Scientist: Which surface of the target does the binder cover? The target is the chi subunit of DNA polymerase III from Thermoanaerobaculum: MVLLHRLSGSKKALDACRLVEKLYLAGEKVVVWFQDQGRAAIFDQYLWTFSDTSFVPHRLVVEKGEVEEPVAIVVGELVNPNQASHLVVVEPPKNYKGIRGFTQVHDLLLAGEERKDKWEAAGFQVEEARTR

The starting design is this 87-residue minibinder: MEYIDVEGERLERNEENPDIYSVELGDYTVEVEKEKEGDEIYYLLMAYRYKSDDEKSILVFKRLKSKSLKKPAEILVKNVKRYLKLQ

Predicted starting complex, target first:
Amino acid sequence: MVLLHRLSGSKKALDACRLVEKLYLAGEKVVVWFQDQGRAAIFDQYLWTFSDTSFVPHRLVVEKGEVEEPVAIVVGELVNPNQASHLVVVEPPKNYKGIRGFTQVHDLLLAGEERKDKWEAAGFQVEEARTR
Amino acid sequence: MEYIDVEGERLERNEENPDIYSVELGDYTVEVEKEKEGDEIYYLLMAYRYKSDDEKSILVFKRLKSKSLKKPAEILVKNVKRYLKLQ
Repeated sequence: MVLLHRLSGSKKALDACRLVEKLYLAGEKVVVWFQDQGRAAIFDQYLWTFSDTSFVPHRLVVEKGEVEEPVAIVVGELVNPNQASHLVVVEPPKNYKGIRGFTQVHDLLLAGEERKDKWEAAGFQVEEARTR
Repeated sequence: MEYIDVEGERLERNEENPDIYSVELGDYTVEVEKEKEGDEIYYLLMAYRYKSDDEKSILVFKRLKSKSLKKPAEILVKNVKRYLKLQ
């Protein structure tokens, strides 16, 4: 199932950090999926610093293999190296290979972005997340 | 001081570098290090373990501005304990 998170602001990276932190604190494992290496590297650093009072253990994945961290940031080819049930999609997917391996998919949409029809055409059930 | 007690753990001052306080929690080395940058005082918060020969797992790597050791140390230990509880 895909949850669409329709963001009211322009700070997608911050909203992604907050979502990932929420999932981590609930005891969930997460893969954060980027298409651009540079944006992934910036997010990797930002996840350490976005909050002064908490932290989210994570790893930017650069080589094949399993990782123990509860949050894995992957780029391009979708892999699930930490056996996560949650996928956070930050950039439009270039393909849907491997997405069905996740129980819950989160797609973050800024104003003007829309992907519901693309998800449905790819055969996913789509629901609207509560904004915040 | 030789140690600080926070969140039920005792972080001991390193004998060779008095700016470092540390404790072992499970397999993790948990450290806070005082750093001065001009007139400002920062604390580097780290928690890590070696997974194998040269591979390291990092739970905490962040820097906080603070006038005292206590608050950064509390934040560090609290977050490491939370992680270990979730395992």

Colleague: It covers parts of two helices and the nearby loops, including the target's stretch from Trp48 to Arg59 and its acidic Glu68 and Glu69. Every structure and outcome here is computed, not measured. Each design is compared with its parent, the best design so far.

Scientist: Binder Leu64 rests against the target's Asp52. What happens with lysine in its place?

Colleague: Predicted binding is about the same, so the parent stays. Despite its opposite charge, lysine only grazes Asp52 and forms no salt bridge.

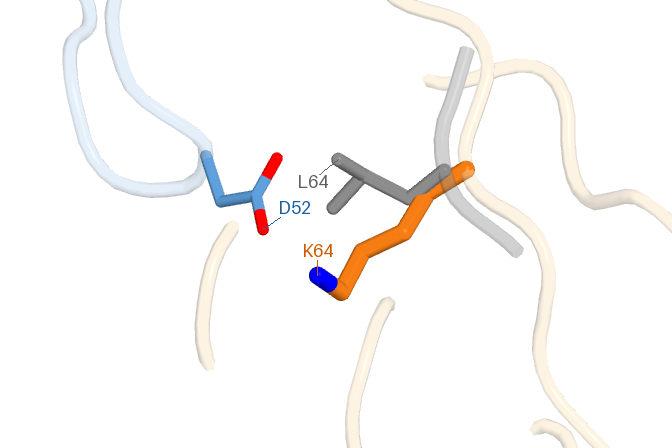
Lysine (orange, new) in place of Leu64 (gray, old), beside the target's Asp52 (blue). In every panel, a dashed line is a polar contact in that particular model; the text counts only contacts that most of the models share.

Scientist: Binder Lys51 touches the target's Glu68 near Arg59, and binder Leu86 touches target Tyr24. What about serine in place of Lys51, with phenylalanine in place of Leu86?

Colleague: The pair is predicted to weaken binding. No reliable bound arrangement emerges, and neither substitution can be singled out.

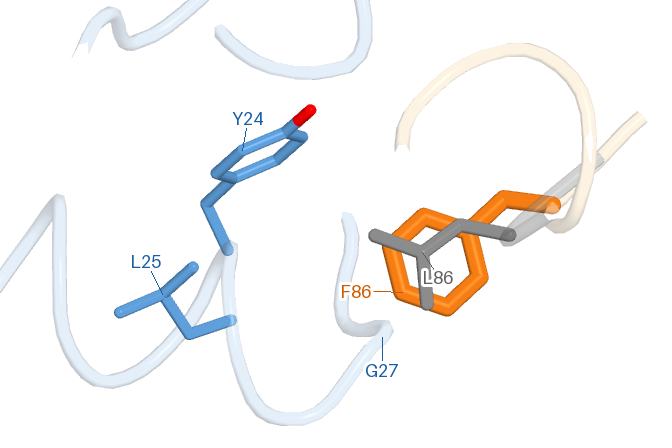
Phenylalanine in place of Leu86, with target Tyr24, Leu25 and Gly27.

Scientist: Next come phenylalanine in place of Leu59, which lies on the target's Pro57, and phenylalanine in place of Gln87, which has no lasting contact.

Colleague: Together they are predicted to strengthen binding, and this becomes the parent. Phe59 reaches the target's Pro57, Glu68 and Glu69, while Phe87 settles against its Tyr24, Gly27, Glu28, Lys29 and Pro70. The added packing probably outweighs the loss of a salt bridge and a hydrogen bond to target Arg59, though this design cannot divide the credit.

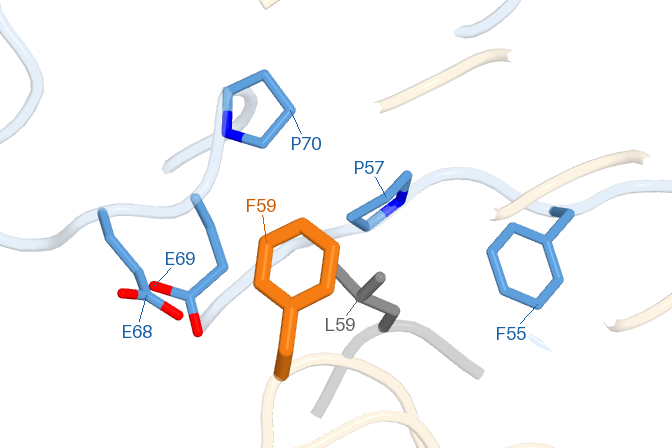
Phenylalanine in place of Leu59, with target Pro57, Glu68 and Glu69.

Scientist: Binder Val60 now meets the target's Trp48, Phe55 and Pro57. How does methionine in its place fare?

Colleague: It is predicted to strengthen binding and is carried forward. Met60 gives up Trp48 but keeps Phe55 and Pro57, and binder Leu45 now touches Phe55 too. A flexible, unbranched side chain may fit this nonpolar patch more closely.

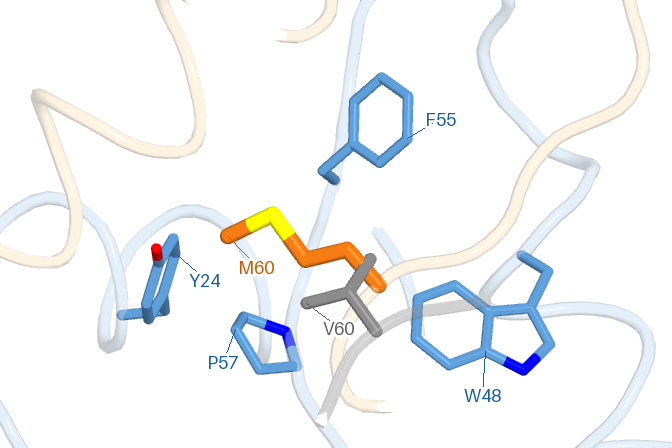
Methionine in place of Val60, with target Trp48, Phe55 and Pro57.

Scientist: And tyrosine in place of Met60, over the target's Phe55 and Pro57?

Colleague: That is predicted to weaken binding greatly. Tyrosine touches the target's Trp48 and Phe55 but loses Pro57, and binder Leu45 leaves Phe55. The rigid ring probably cannot adapt as methionine does.

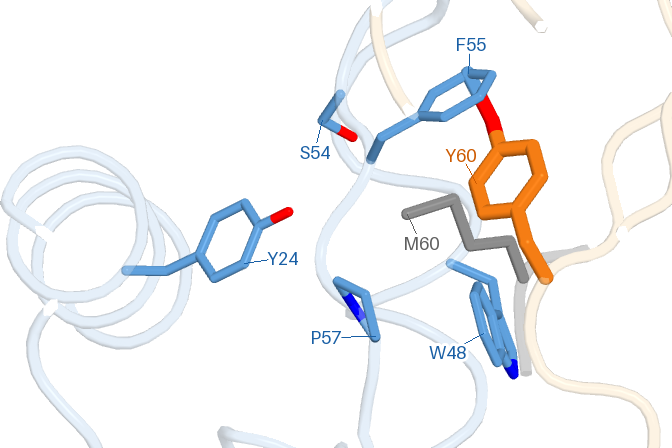
Tyrosine in place of Met60, with target Trp48, Phe55 and Pro57.

Scientist: Binder Phe87 sits between the target's Tyr24, Pro70 and the Gly27 loop. What does tyrosine in its place do?

Colleague: The prediction is weaker binding, even with new hydrogen bonds to the backbone of target Tyr24 and Glu28. These may not repay the cost of stripping water from the hydroxyl.

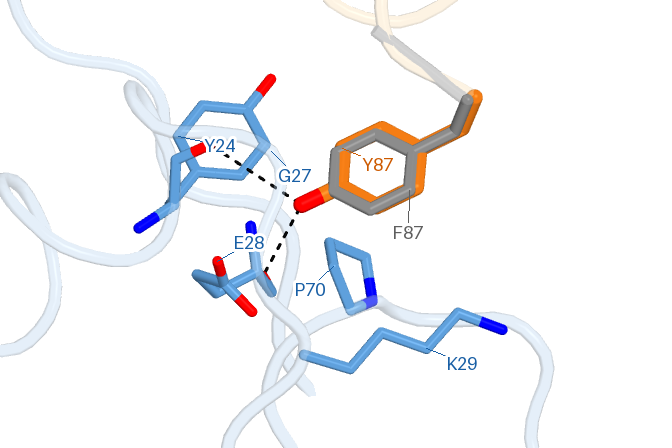
Tyrosine in place of Phe87, with target Tyr24, Glu28 and Pro70.

Scientist: Binder Lys62 hydrogen-bonds to the target's backbone at Trp48, Ser51 and Ser54, and touches its Asp52 and Phe55. What about glutamate in its place?

Colleague: Binding is predicted to weaken sharply, with no dependable placement of the binder. Glutamate cannot donate hydrogen bonds to backbone carbonyls, and nearby Asp52 would probably repel it.

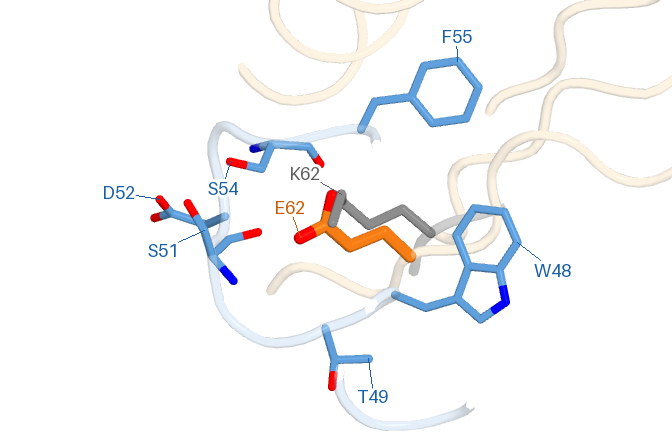
Glutamate in place of Lys62, with target Trp48, Ser51, Asp52 and Ser54.

Scientist: Then valine in place of Ile75, which touches the target's Thr53 and Phe55?

Colleague: Predicted binding hardly changes, and the parent keeps isoleucine. Valine retains Phe55 and loses Thr53, suggesting that the latter contact adds little.

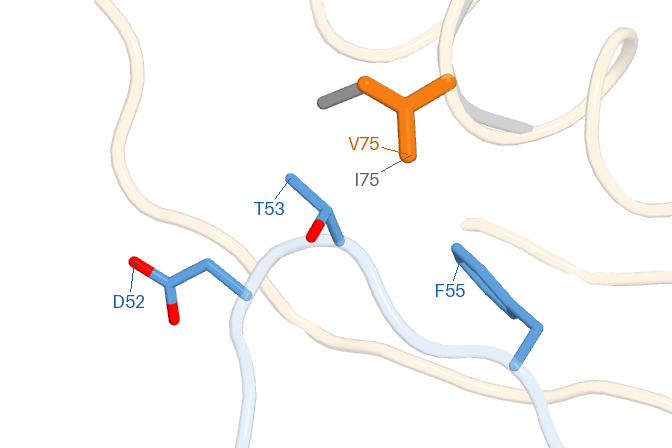
Valine in place of Ile75, with target Thr53 and Phe55.

Scientist: Consider aspartate in place of Glu55, now without a stable contact, plus lysine in place of Met60, which covers the target's Phe55 and Pro57.

Colleague: This design is predicted to weaken binding. Asp55 just brushes target Arg59, and Lys60 trades Phe55 and Pro57 for Trp48. A charge on that nonpolar patch is a plausible cause, but the substitutions are not separated.

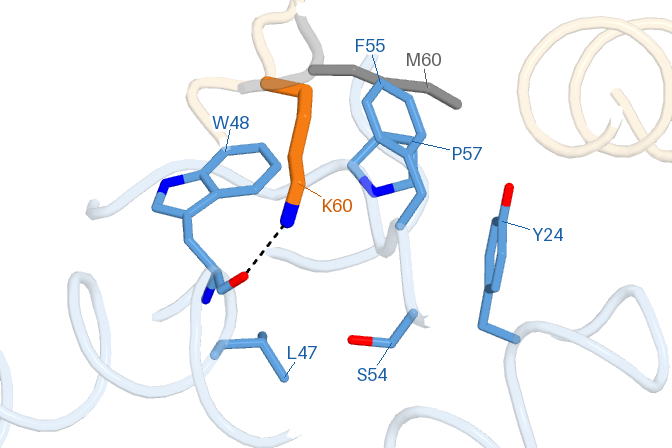
Lysine in place of Met60, with target Trp48, Phe55 and Pro57.

Scientist: Binder Phe59 spans the target's Pro57, Glu68 and Glu69. What if leucine returns in its place?

Colleague: Binding is predicted to hold roughly level, so phenylalanine stays. Leucine touches only Pro57. The ring seems dispensable, which points to Phe87 as the likelier source of their earlier joint gain.

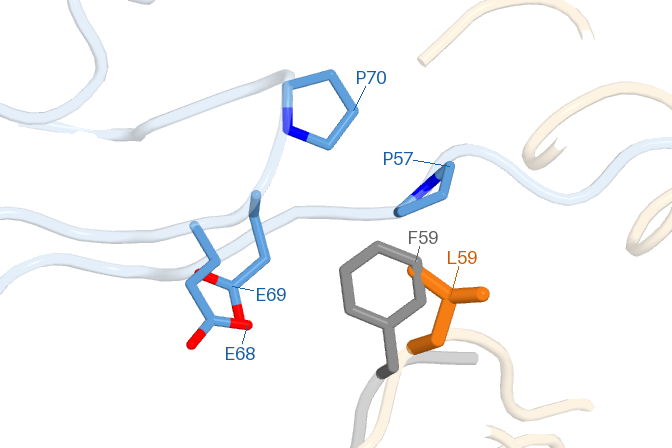
Leucine in place of Phe59, with target Pro57, Glu68 and Glu69.

Scientist: What about leucine in place of Met60, on the target's Phe55 and Pro57, with serine in place of Leu86, now against its Leu25 and Gly27?

Colleague: They are predicted to weaken binding severely, leaving no trustworthy model of the complex. Branching at 60, lost nonpolar bulk at 86, or both could be responsible.

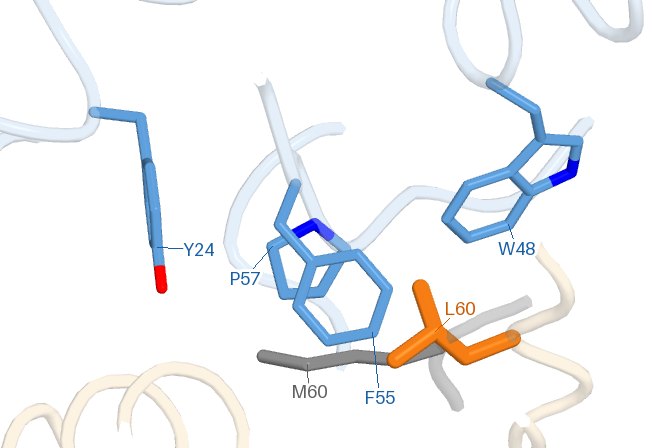
Leucine in place of Met60, with target Trp48, Phe55 and Pro57.

Scientist: Binder Ala47 makes no consistent target contact. Does leucine in its place matter?

Colleague: It is predicted to strengthen binding, giving a new parent. Leucine has no consistent target contact either. Binder Tyr83 gains the target's Pro57 as Phe59 loses it, and binder Ile75 leaves target Phe55. These shifts do not explain the gain, though packing within the binder might.

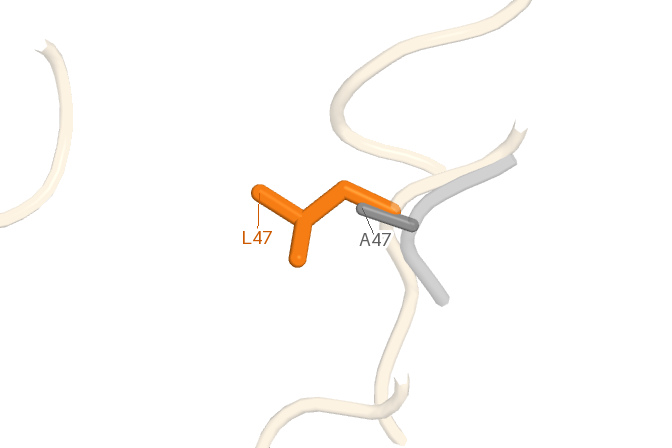
Leucine in place of Ala47, with no target residue near enough to draw.

Scientist: And isoleucine in place of Phe61, which leans on the target's Trp48?

Colleague: Stronger binding is predicted, and this becomes the parent. Isoleucine also leans on Trp48, so the contacts offer no explanation. Its preference for strands may steady this part of the binder.

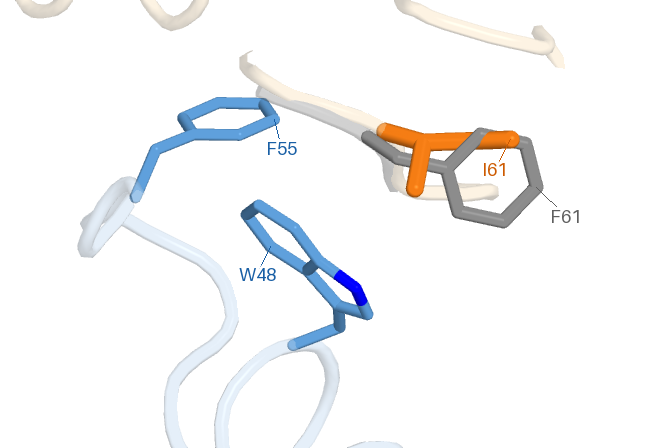
Isoleucine in place of Phe61, with target Trp48 and Phe55.

Scientist: Binder Leu86 lies against the target's Leu25 and Gly27. How does arginine in its place compare?

Colleague: It is predicted to weaken binding. Arginine hydrogen-bonds to the backbone of target Leu25 and Ala26, but leucine's packing is gone, and binder Phe87 loses target Glu28. Nonpolar contact appears to be worth more here.

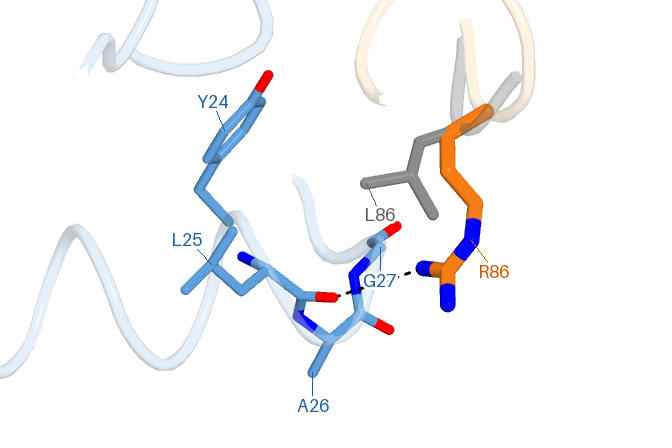
Arginine in place of Leu86, with target Leu25, Ala26 and Gly27.

Scientist: What about glutamate in place of Ser57, which only skims the target's Arg59 and Glu69?

Colleague: The model predicts much weaker binding. Glutamate lands near the target's Glu68, and farther away binder Leu86 and Phe87 lose contacts. Repulsion between the acids may shift the whole binder.

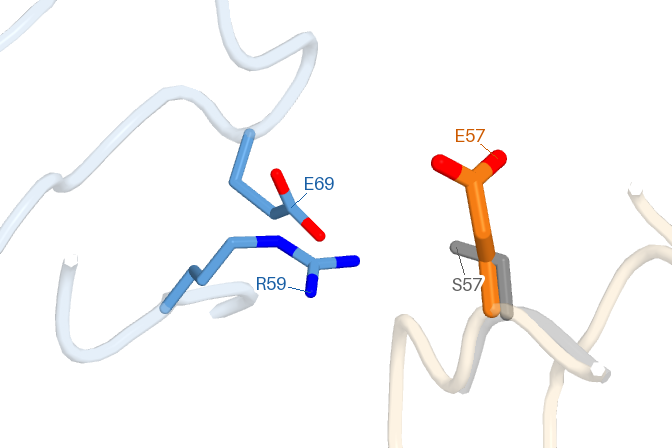
Glutamate in place of Ser57, with target Arg59 and Glu69.

Scientist: Binder Asp27 is in a loop, with no lasting hold on the target. And with glutamate in its place?

Colleague: Predicted binding is essentially unchanged, so aspartate stays. The charge is the same, and glutamate also stays off the interface.

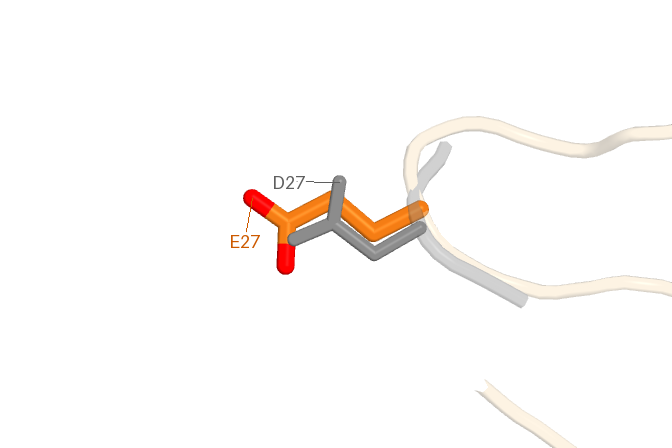
Glutamate in place of Asp27, with no target residue near enough to draw.

Scientist: How does phenylalanine in place of Met60 do on the target's Phe55 and Pro57?

Colleague: It is predicted to weaken binding greatly. The ring keeps both contacts, but binder Leu76 loses target Phe55, and binder Asn79 loses its hydrogen bond to the backbone of target Thr53. Ring bulk probably displaces the binder's helix, suggesting that tyrosine's trouble at 60 went beyond its hydroxyl.

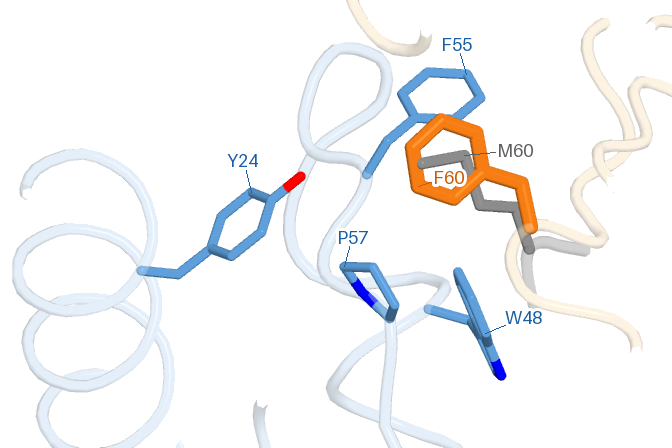
Phenylalanine in place of Met60, with target Trp48, Phe55 and Pro57.

Scientist: And isoleucine in place of Met60, against that same pair?

Colleague: A large drop in binding is predicted, with no convincing bound position. Isoleucine is nonpolar and about methionine's size, so its branched shape is the likely problem.

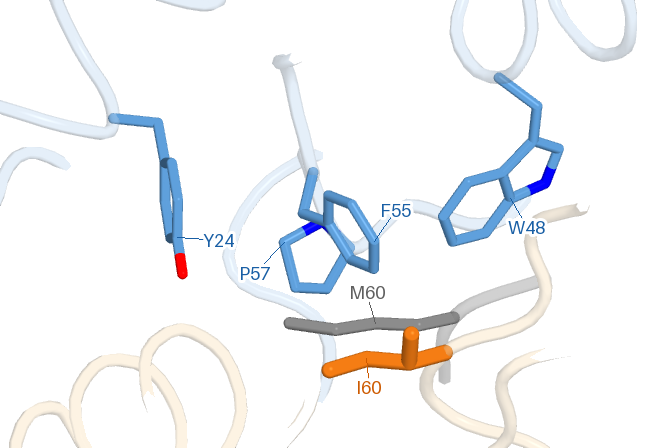
Isoleucine in place of Met60, with target Trp48, Phe55 and Pro57.

Scientist: Binder Ile58 makes only glancing contact with the target's Arg59 and Glu69. What about leucine in its place?

Colleague: That is predicted to weaken binding. Leucine grazes only Glu69, and binder Lys62 loses contact with target Asp52. Such small shifts hardly explain it, but leucine may suit the strand less well.

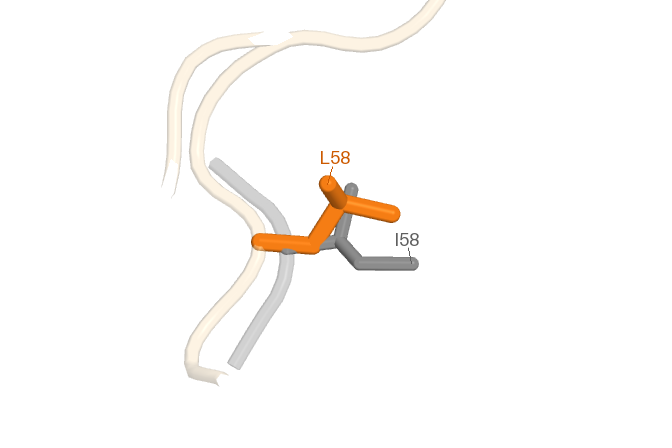
Leucine in place of Ile58, with no target residue near enough to draw.

Scientist: Which design is best overall?

Colleague: The one carrying Leu47, Phe59, Met60, Ile61 and Phe87. It is predicted to bind far more strongly than the starting design, with a confidently modelled interface. Its sequence is: MEYIDVEGERLERNEENPDIYSVELGDYTVEVEKEKEGDEIYYLLMLYRYKSDDEKSIFMIKRLKSKSLKKPAEILVKNVKRYLKLF

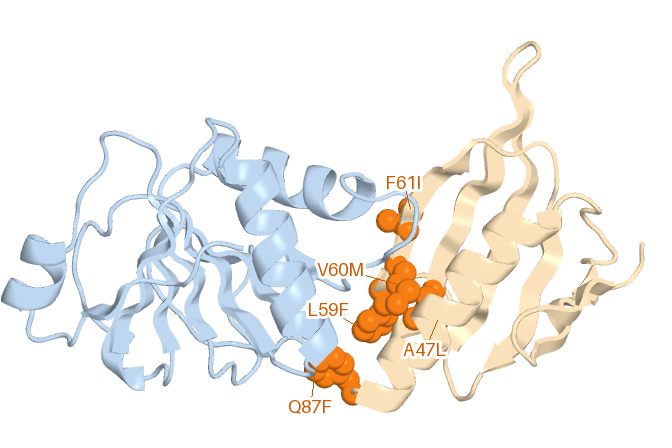
The final complex, with the target pale blue, the binder pale orange and the changed side chains as orange spheres.

Scientist: So what does this target want from a binder?

Colleague: The predictions favor nonpolar cover for the target's Phe55 and Pro57, best supplied by flexible methionine at binder position 60. They favor phenylalanine at 87 against target Tyr24 and Pro70, leucine at 86 against target Leu25, and isoleucine at 61 against target Trp48. Binder Lys62 and Asn79 hydrogen-bond to the target's backbone, while binder Arg49 pairs with target Glu68. Leucine at 47 and isoleucine at 58 are preferred despite little direct contact, and positions 59, 64 and 75 tolerate some change.

The predictions disfavor rings or branching at 60, glutamate at 57 or 62 near the target's acids, and tyrosine at 87 or arginine at 86, even though both add hydrogen bonds.